# Fitting a nanobody to a helical face of a bacteriocin immunity protein

How do you cover a greasy patch that has a charge sitting beside it? That is the problem posed by this site on a bacteriocin immunity protein from Bacillaceae. Its helices present leucines, alanines and a tyrosine next to an aspartate and a lysine. Nonpolar side chains benefit from being hidden from water, but a charged group pays for burial unless it finds new hydrogen-bonding partners.

The target sequence, which may be one domain of the protein: MEQDLFVEWLRGDLQRQGFRGDELEGKVKEQLSFLPKDLKNLAIDAKTRKSSRDALELYIQSLSDDNPQVRAKRALLEGFLGKG

The starting binder, a nanobody: QVQLVESGGGSVQAGGSLRLSCAASGQTDWTNVLGWFRQAPGKEREGVAALDKVRGRTYYADSVKGRFTVSLDNAKNTVYLQMNSLKPEDTALYYCAAASLPWPDLLNPDNMAYWGQGTQVTVSA

A model of the two together, with the target as the first chain:
Amino acid sequence: MEQDLFVEWLRGDLQRQGFRGDELEGKVKEQLSFLPKDLKNLAIDAKTRKSSRDALELYIQSLSDDNPQVRAKRALLEGFLGKG
Amino acid sequence: QVQLVESGGGSVQAGGSLRLSCAASGQTDWTNVLGWFRQAPGKEREGVAALDKVRGRTYYADSVKGRFTVSLDNAKNTVYLQMNSLKPEDTALYYCAAASLPWPDLLNPDNMAYWGQGTQVTVSA
Repeated sequence: MEQDLFVEWLRGDLQRQGFRGDELEGKVKEQLSFLPKDLKNLAIDAKTRKSSRDALELYIQSLSDDNPQVRAKRALLEGFLGKG
Repeated sequence: QVQLVESGGGSVQAGGSLRLSCAASGQTDWTNVLGWFRQAPGKEREGVAALDKVRGRTYYADSVKGRFTVSLDNAKNTVYLQMNSLKPEDTALYYCAAASLPWPDLLNPDNMAYWGQGTQVTVSA
């Protein structure tokens, strides 16, 4: 399932940030529980993938702040695009 | 998650005005689109107005252009719908909704991720 691939990408991204063991799993669960519903559906709906890709790219381009939280959000969203 | 709470509904005579409010709370950094939708009895839910923070644009259904204005108080995370020159056909349950991405058709309810409970607007002839 494409959602499972996204979870594995998210886990890897959090590991690169230094999270390990129980802290890693707790952070994965936390971030998954906070994802907007319209992002959770991206990996499942192949018919809307181009429009979803275009919307994601537009939003990513609008993120101008250079702080850890914005960089993490950018990396997460780029994961949906397969760039990360 | 995002919670949306509408207020300001009520009854008014045709030609009157109402202002609806929708307070957003929770993960509001994901409320990149905020919109107003309505559903009259026996009808499908339809988009009324939307505010797109990413594109910096507002959108209106043709039936409300020139009469309704959507606006945002970003500091309060509250979106408003100013409804002027109200008509009986504006009678509906009005919903606030939010999306995390700037989808192509923001007046399409299928593109919204979060919904409020609705507030009733009744316009008497």

All structures and binding effects described here come from computational prediction, and none has been measured. Residues are numbered sequentially along each chain, without an antibody numbering scheme. A script picks one or two swaps in the binder for each mutant, which is then compared with the template, the best design so far.

In the starting model, the binder's third recognition loop, CDR3, makes most of the contacts. Its S100 and W103 hydrogen-bond to the target's D38, while its L101 and P102 lie on the neighboring nonpolar surface. CDR1 reaches target residues including P36, Y59 and K73, and CDR2 rests against the target's L58 and Y59.

## Along the helix carrying the target's Y59

The first mutant changes P to W at position 102, in CDR3, and computed binding goes down. The proline rests against the target's A55 and L58, whereas the tryptophan version cannot be placed reliably on the target. Proline is compact and restricts the backbone, so a large indole may both crowd the helix and loosen the loop. The starting design stays the template.

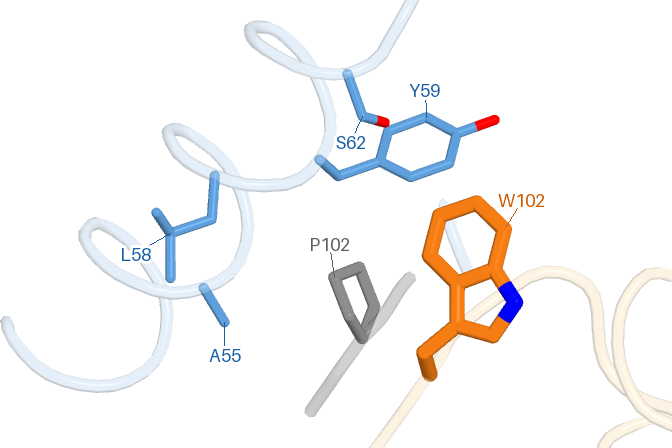
P to W at binder position 102, with the old side chain in gray, the new one in orange, and target residues A55, L58, Y59 and S62 in blue. Throughout, dashed lines are the polar contacts of just the one model drawn; the description keeps to bonds found in a majority of the models.

With N to D at position 32, in CDR1, the nanobody is predicted to bind more weakly. The asparagine lies against the target's Y59 and hydrogen-bonds to it, but the mutant yields no dependable structure for comparison. Aspartate has nearly the same shape, which points to its charge, or the loss of the amide's hydrogen-bond donor, as the likely cost. The swap is dropped.

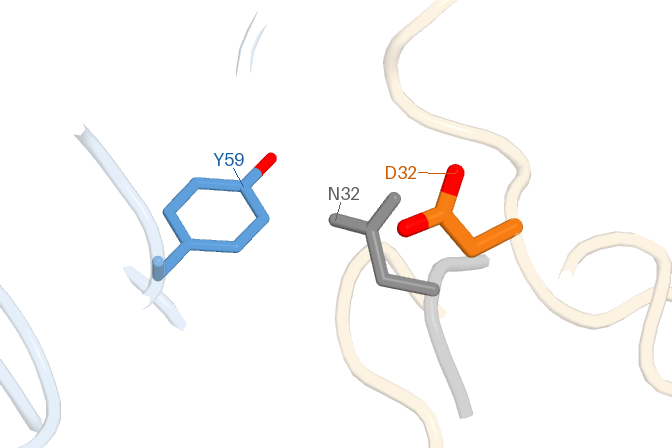
N to D at binder position 32, shown with the target's Y59.

Next comes L to V at position 101, in CDR3, and computed binding goes up. The leucine contacts the target's L39, L56 and Y59. Valine keeps all of these, adds the target's A55, and makes a hydrogen bond from its backbone to the target's D38. A shorter side chain that branches close to the backbone may let the loop settle nearer the aspartate while still covering the nonpolar patch.

Contacts shift elsewhere too. The binder's D29 gains packing and a hydrogen bond with target Y59, and loses its backbone hydrogen bond to target K73. The binder's Q1 gives up a hydrogen bond to the backbone of target S33, and its W30 leaves target L39. This mutant becomes the template.

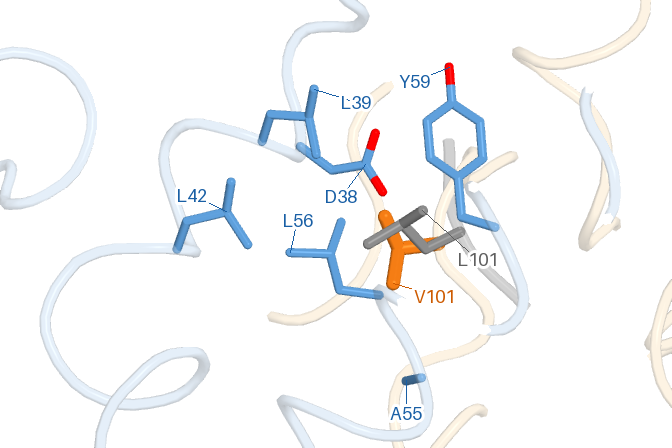
L to V at binder position 101, among target residues D38, L39, L42, A55, L56 and Y59.

## Around the target's D38 and L42

Two CDR3 swaps arrive together, A to N at position 99 and N to T at position 111, and the mutant is predicted to bind far more tightly. Where the alanine only grazes the target's D38, the longer asparagine packs against it. At position 111, the old asparagine has no lasting contact, while threonine meets the target's L42, plausibly helped by its methyl group.

The binder's W103 also gains packing against the target's D38, A43 and L56. In exchange, binder N32 loses a hydrogen bond to target S62, and binder S100 and P102 ease away from target Y59 and A55, respectively. Better seating of the tryptophan could explain the gain, but neither swap can be credited alone. Both join V101 in the template.

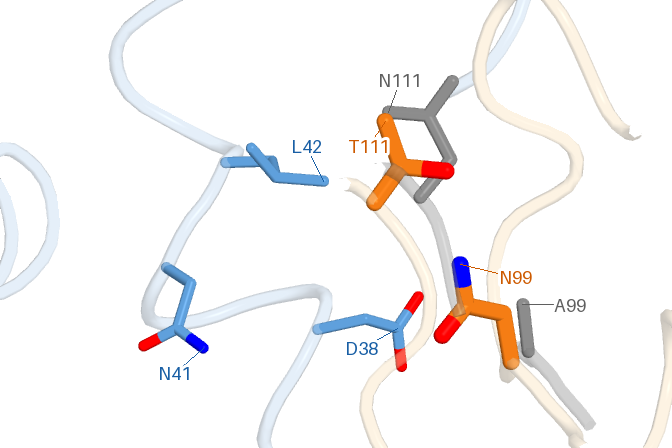
A to N at binder position 99 and N to T at position 111, with target residues D38, N41 and L42.

Changing S to N at position 100 is computed to be strongly unfavorable. The serine sits against the target's P36 and hydrogen-bonds to target D38 through both its backbone and its hydroxyl. With asparagine, the model finds no convincing bound arrangement. An amide can donate hydrogen bonds too, so the trouble is probably size and geometry. The template keeps its serine.

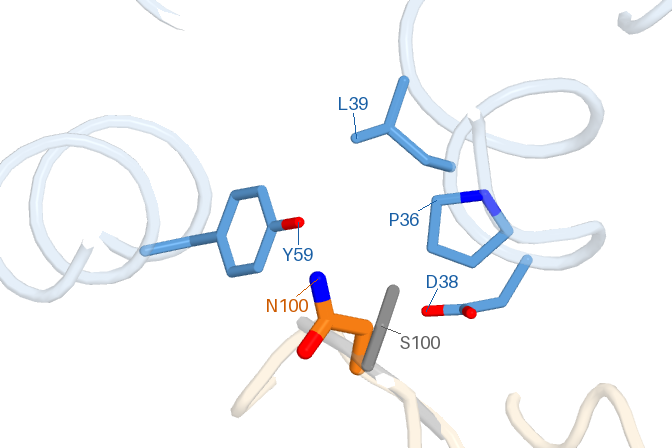
S to N at binder position 100, overlaid on the template's pose beside target P36, D38, L39 and Y59.

Putting in P to Y at position 102 sends computed binding sharply down. In this template the proline only brushes the target's A55 and Y59, and the tyrosine's placement is uncertain, so contacts do little to explain the drop. As with tryptophan, an aromatic ring may be too bulky, or the loop may depend on proline for its shape.

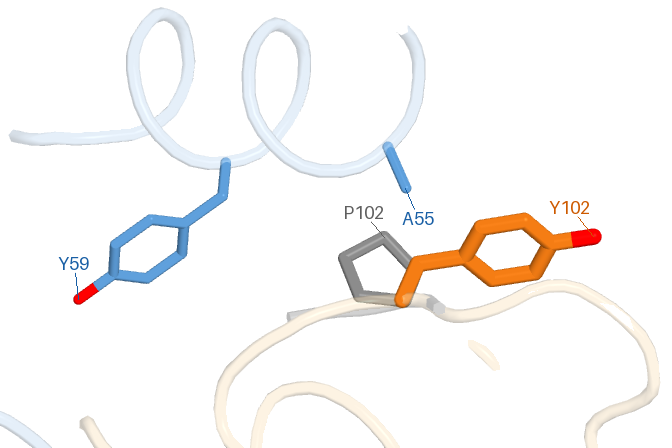
P to Y at binder position 102, overlaid on the template's pose with target A55 and Y59.

A mutant combining W to K at position 103 with A to L at position 113, both in CDR3, is predicted to bind much more weakly. The tryptophan suits both sides of this site's chemistry, donating a hydrogen bond to the target's D38 while its rings contact that residue and the target's L42, A43, S52 and L56. The alanine nestles against target K37 and D38, with a backbone hydrogen bond to K37. Neither replacement can be located with confidence. Lysine could in principle pair with the aspartate but lacks the broad ring surface, and leucine may add crowding of its own.

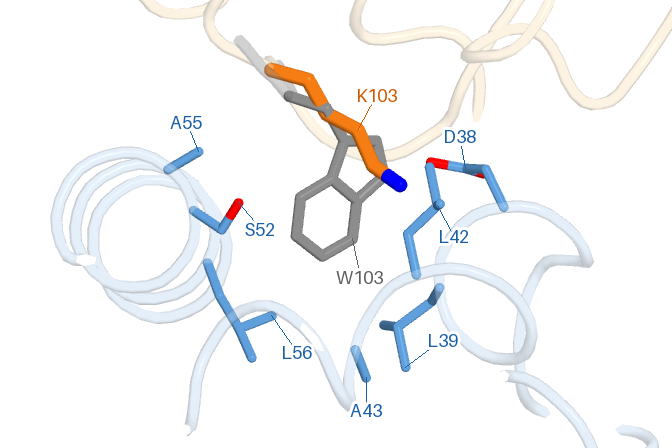
W to K at binder position 103, on the template's pose among target residues including D38, L42, A43, S52 and L56.

Pairing R to L at position 55, in CDR2, with S to N at position 100 also lowers computed binding greatly. In the template, the arginine leans on the target's L58 and the serine holds target D38, while the mutant's contacts are unresolved. The serine swap is already very costly alone, so this result says little about leucine at position 55.

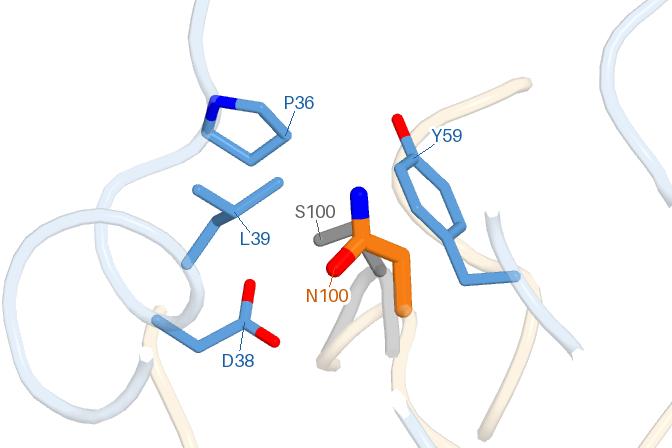
S to N at binder position 100, one swap of the pair, on the template's pose near target P36, D38, L39 and Y59.

## The patch formed by the target's L39, A55, L56 and Y59

The swap of V to Y at position 101 is computed to be highly unfavorable. Valine fits among the target's L39, A55, L56 and Y59 with its backbone bonded to target D38, and no trustworthy complex emerges with tyrosine. Given that valine also outperforms leucine, the space probably suits a compact side chain and cannot take a phenol ring.

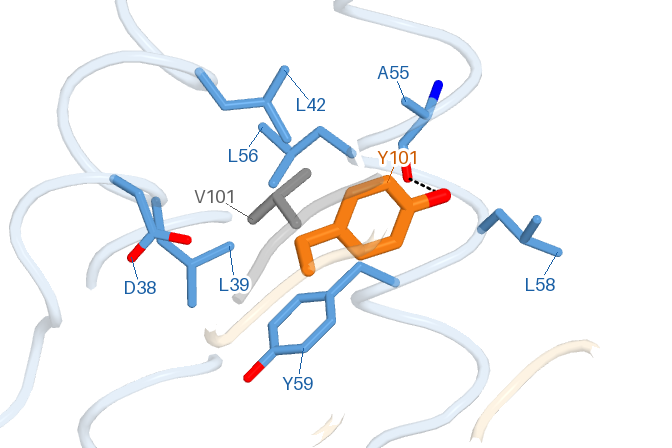
V to Y at binder position 101, with target residues including D38, L39, A55, L56 and Y59.

When S to D at position 100 accompanies V to T at position 101, computed binding falls steeply. Both original residues hydrogen-bond to the target's D38, and the model cannot say where their replacements sit. Aspartate would bring a negative charge up to another negative charge, while threonine would put a hydroxyl into the nonpolar patch that valine covers. Either could be responsible, and neither is kept.

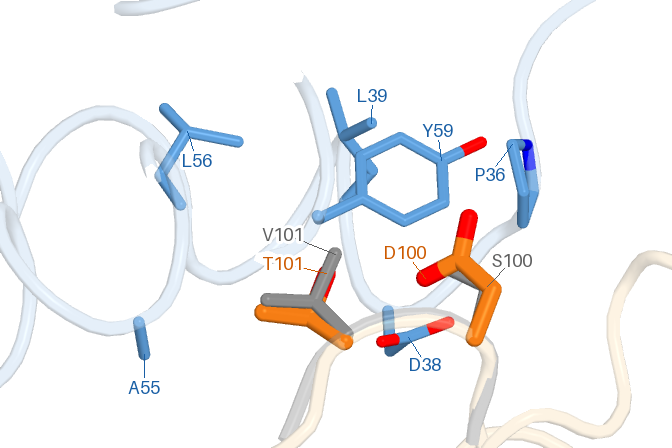
S to D at binder position 100 and V to T at position 101, on the template's pose with target P36, D38, L39, A55, L56 and Y59.

## The rims at the target's S51 and K37

The next mutant carries P to Q at position 104 and Y to W at position 114, both in CDR3, and is predicted to bind far more weakly. The proline lies on the target's S51 and S52. The tyrosine rests against target K37 and hydrogen-bonds to its backbone. No reliable contacts are available for the new residues, but glutamine would relax a backbone restraint, and tryptophan would trade the hydroxyl for a larger ring system.

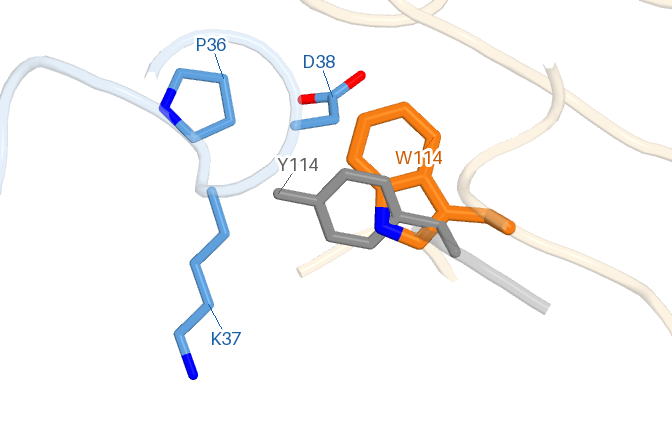
Y to W at binder position 114, next to target P36, K37 and D38.

Together, R to K at position 55 and P to R at position 104 are computed to be very unfavorable. The template touches target L58 through the arginine and target S51 and S52 through the proline, whereas the mutant has no well-defined docking. Lysine preserves the charge, which makes the loss of proline the more drastic change chemically, though the pair does not isolate it.

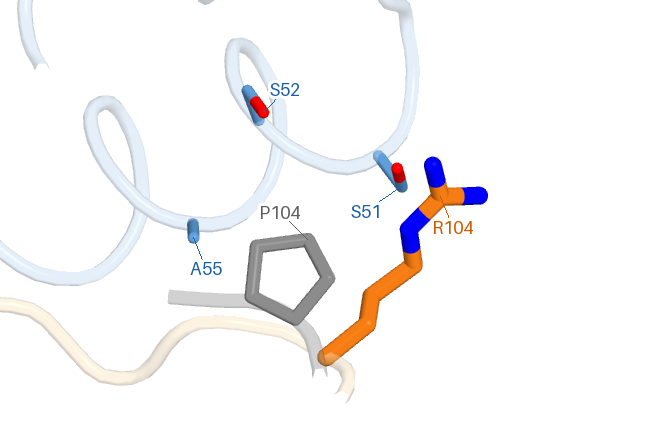
P to R at binder position 104, overlaid on the template's pose by target S51, S52 and A55.

With A to L at position 113 and Y to R at position 114, computed binding goes down a long way. Both original residues contact and hydrogen-bond to the target's K37, and the replacements cannot be positioned with any certainty. Leucine may be too large for so close an approach, and arginine would put a positive charge near the lysine.

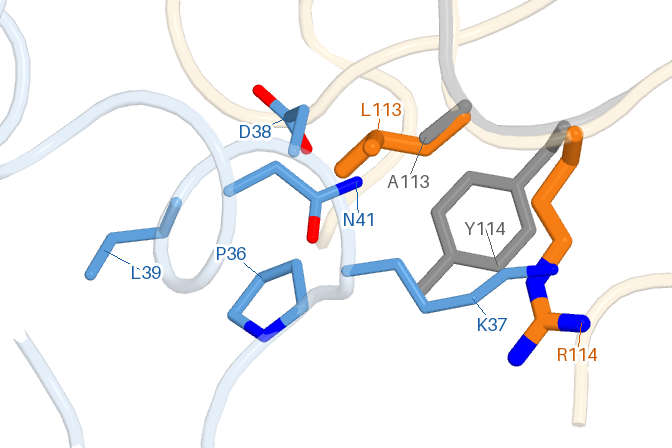
A to L at binder position 113 and Y to R at position 114, on the template's pose with target P36, K37, D38, L39 and N41.

## The target's P36 to L39 stretch and its surroundings

A single swap of S to R at position 100 leaves the nanobody predicted to bind much more weakly. Arginine might seem a natural partner for the target's D38, yet no credible bound structure results. The serine already engages that carboxylate at short range through backbone and hydroxyl, and a long side chain probably cannot fit without disturbing the arrangement.

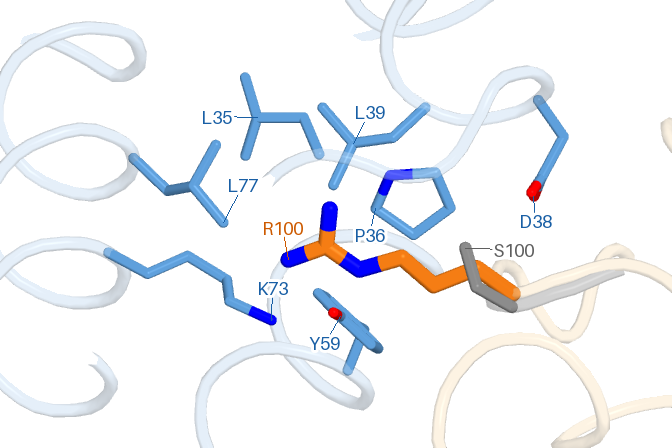
S to R at binder position 100, on the template's pose amid target residues including P36, D38, L39, Y59 and K73.

Combining R to A at position 55 with A to E at position 113 is computed to be strongly unfavorable, and the mutant's placement is unclear. Shortening the arginine would remove surface that meets the target's L58. Glutamate might pair with target K37, but the alanine it replaces also lies against target D38, so repulsion and crowding are both plausible.

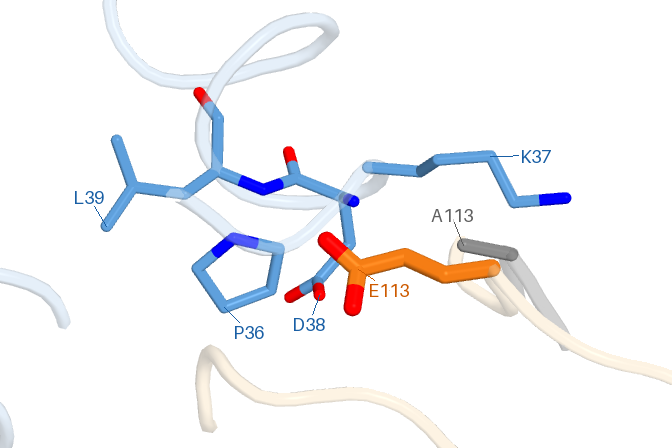
A to E at binder position 113, overlaid on the template's pose with target P36, K37, D38 and L39.

Another mutant makes the swaps P to N at position 104 and T to N at position 111, and computed binding drops heavily. The template's proline meets the target's S51 and S52, and its threonine meets target L42. Neither asparagine has a dependable modelled position. The second swap restores the starting residue, but because proline is lost at the same time, it does not reveal how much the threonine contributes.

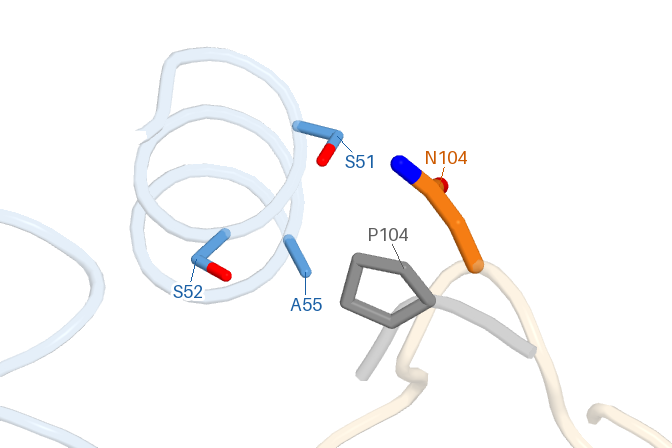
P to N at binder position 104, on the template's pose beside target S51, S52 and A55.

After V to N at position 101, the binder is predicted to bind far more weakly, with no settled fit to the target. Asparagine is not much larger than valine, so polarity is the likelier problem. Among the target's L39, A55, L56 and Y59, an amide would shed water and find few partners in return.

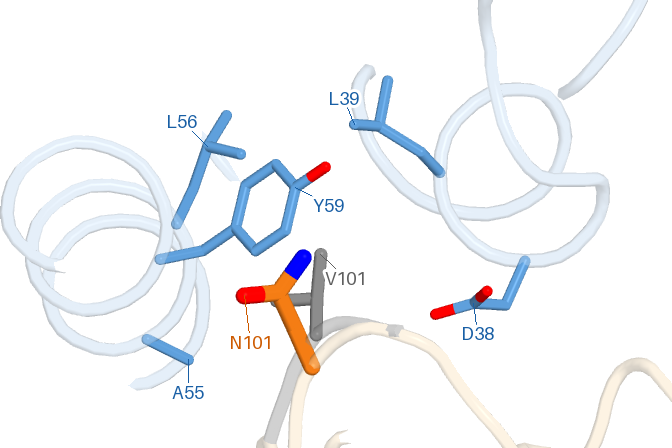
V to N at binder position 101, overlaid on the template's pose with target D38, L39, A55, L56 and Y59.

For N to V at position 32 together with S to V at position 100, computed binding goes down markedly. The asparagine only skims the target's Y59 and S62 in this template, while the serine is closely engaged with target D38. The new contacts are uncertain, but valine at position 100 adds bulk and has no hydroxyl to offer. That reading fits the other swaps at this position, although the CDR1 change may contribute.

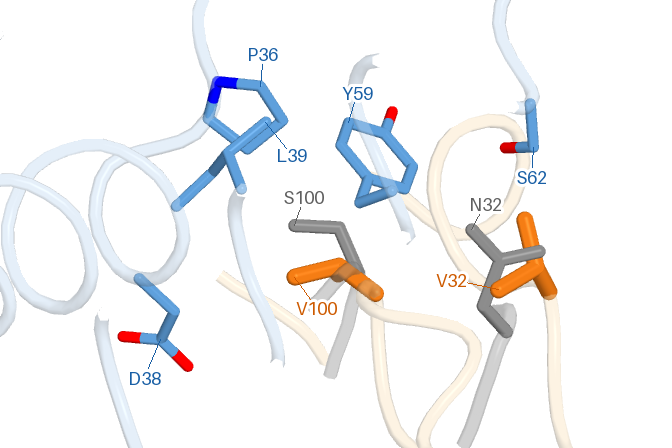
N to V at binder position 32 and S to V at position 100, with target P36, D38, L39, Y59 and S62.

Changing A to S at position 113 is computed to be highly unfavorable. The alanine tucks against the target's K37 and D38, its backbone bonded to K37, and the serine version gives no clear bound geometry. A close-fitting methyl group may leave no room for anything larger, but the contacts do not fully explain so large an effect from one added oxygen.

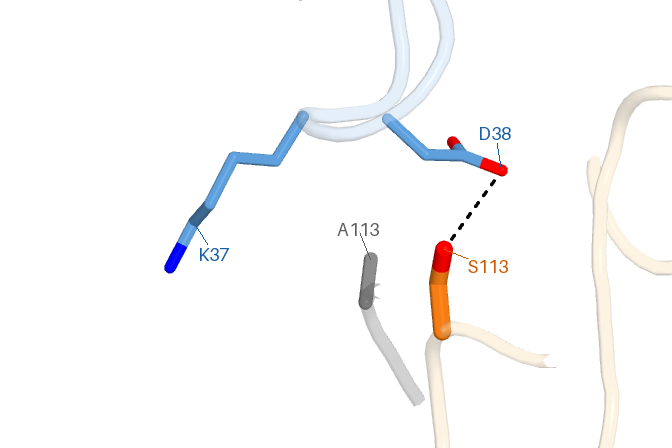
A to S at binder position 113, beside target K37 and D38.

## The whole interface

The best design overall carries three swaps, all in CDR3: A to N at position 99, L to V at position 101 and N to T at position 111. It is predicted to bind far more tightly than the starting nanobody, and confidence in its modelled interface is moderate.

Its sequence: QVQLVESGGGSVQAGGSLRLSCAASGQTDWTNVLGWFRQAPGKEREGVAALDKVRGRTYYADSVKGRFTVSLDNAKNTVYLQMNSLKPEDTALYYCAANSVPWPDLLNPDTMAYWGQGTQVTVSA

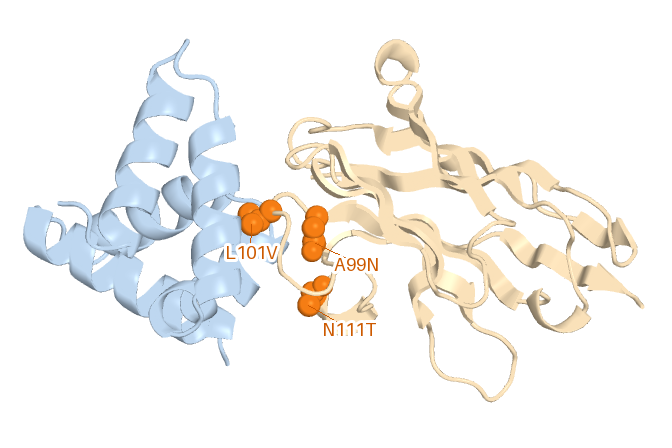
The whole final complex, with the target in pale blue, the binder in pale orange and the side chains that differ from the start as orange spheres.

The predictions favor a binder that surrounds the target's D38 with neutral hydrogen-bond donors while covering the nonpolar surface beside it. In this nanobody, that means a small hydroxyl side chain at position 100 and a compact hydrophobic one at 101, with proline at 102 probably shaping the loop and alanine at 113 fitting against the target's K37 and D38. Single swaps support each of these choices.

The evidence for other binder positions comes from contacts and paired swaps, so it is less direct. W103 supplies both a broad ring and a donor to target D38, while N99 and T111 are favored as a pair. P104 and Y114 hold the rims, V54 and R55 cover target L58, and W30 lies across target F34, L35 and P36.

The predictions argue against anything larger than serine at binder position 100, even when its charge complements the target. They also disfavor bulky or polar residues at 101, aromatics in place of proline at 102, aspartate at 32, and even a small enlargement at 113. Around the binder's central tryptophan, they favor small, closely fitting side chains that let the CDR3 backbone itself reach the target.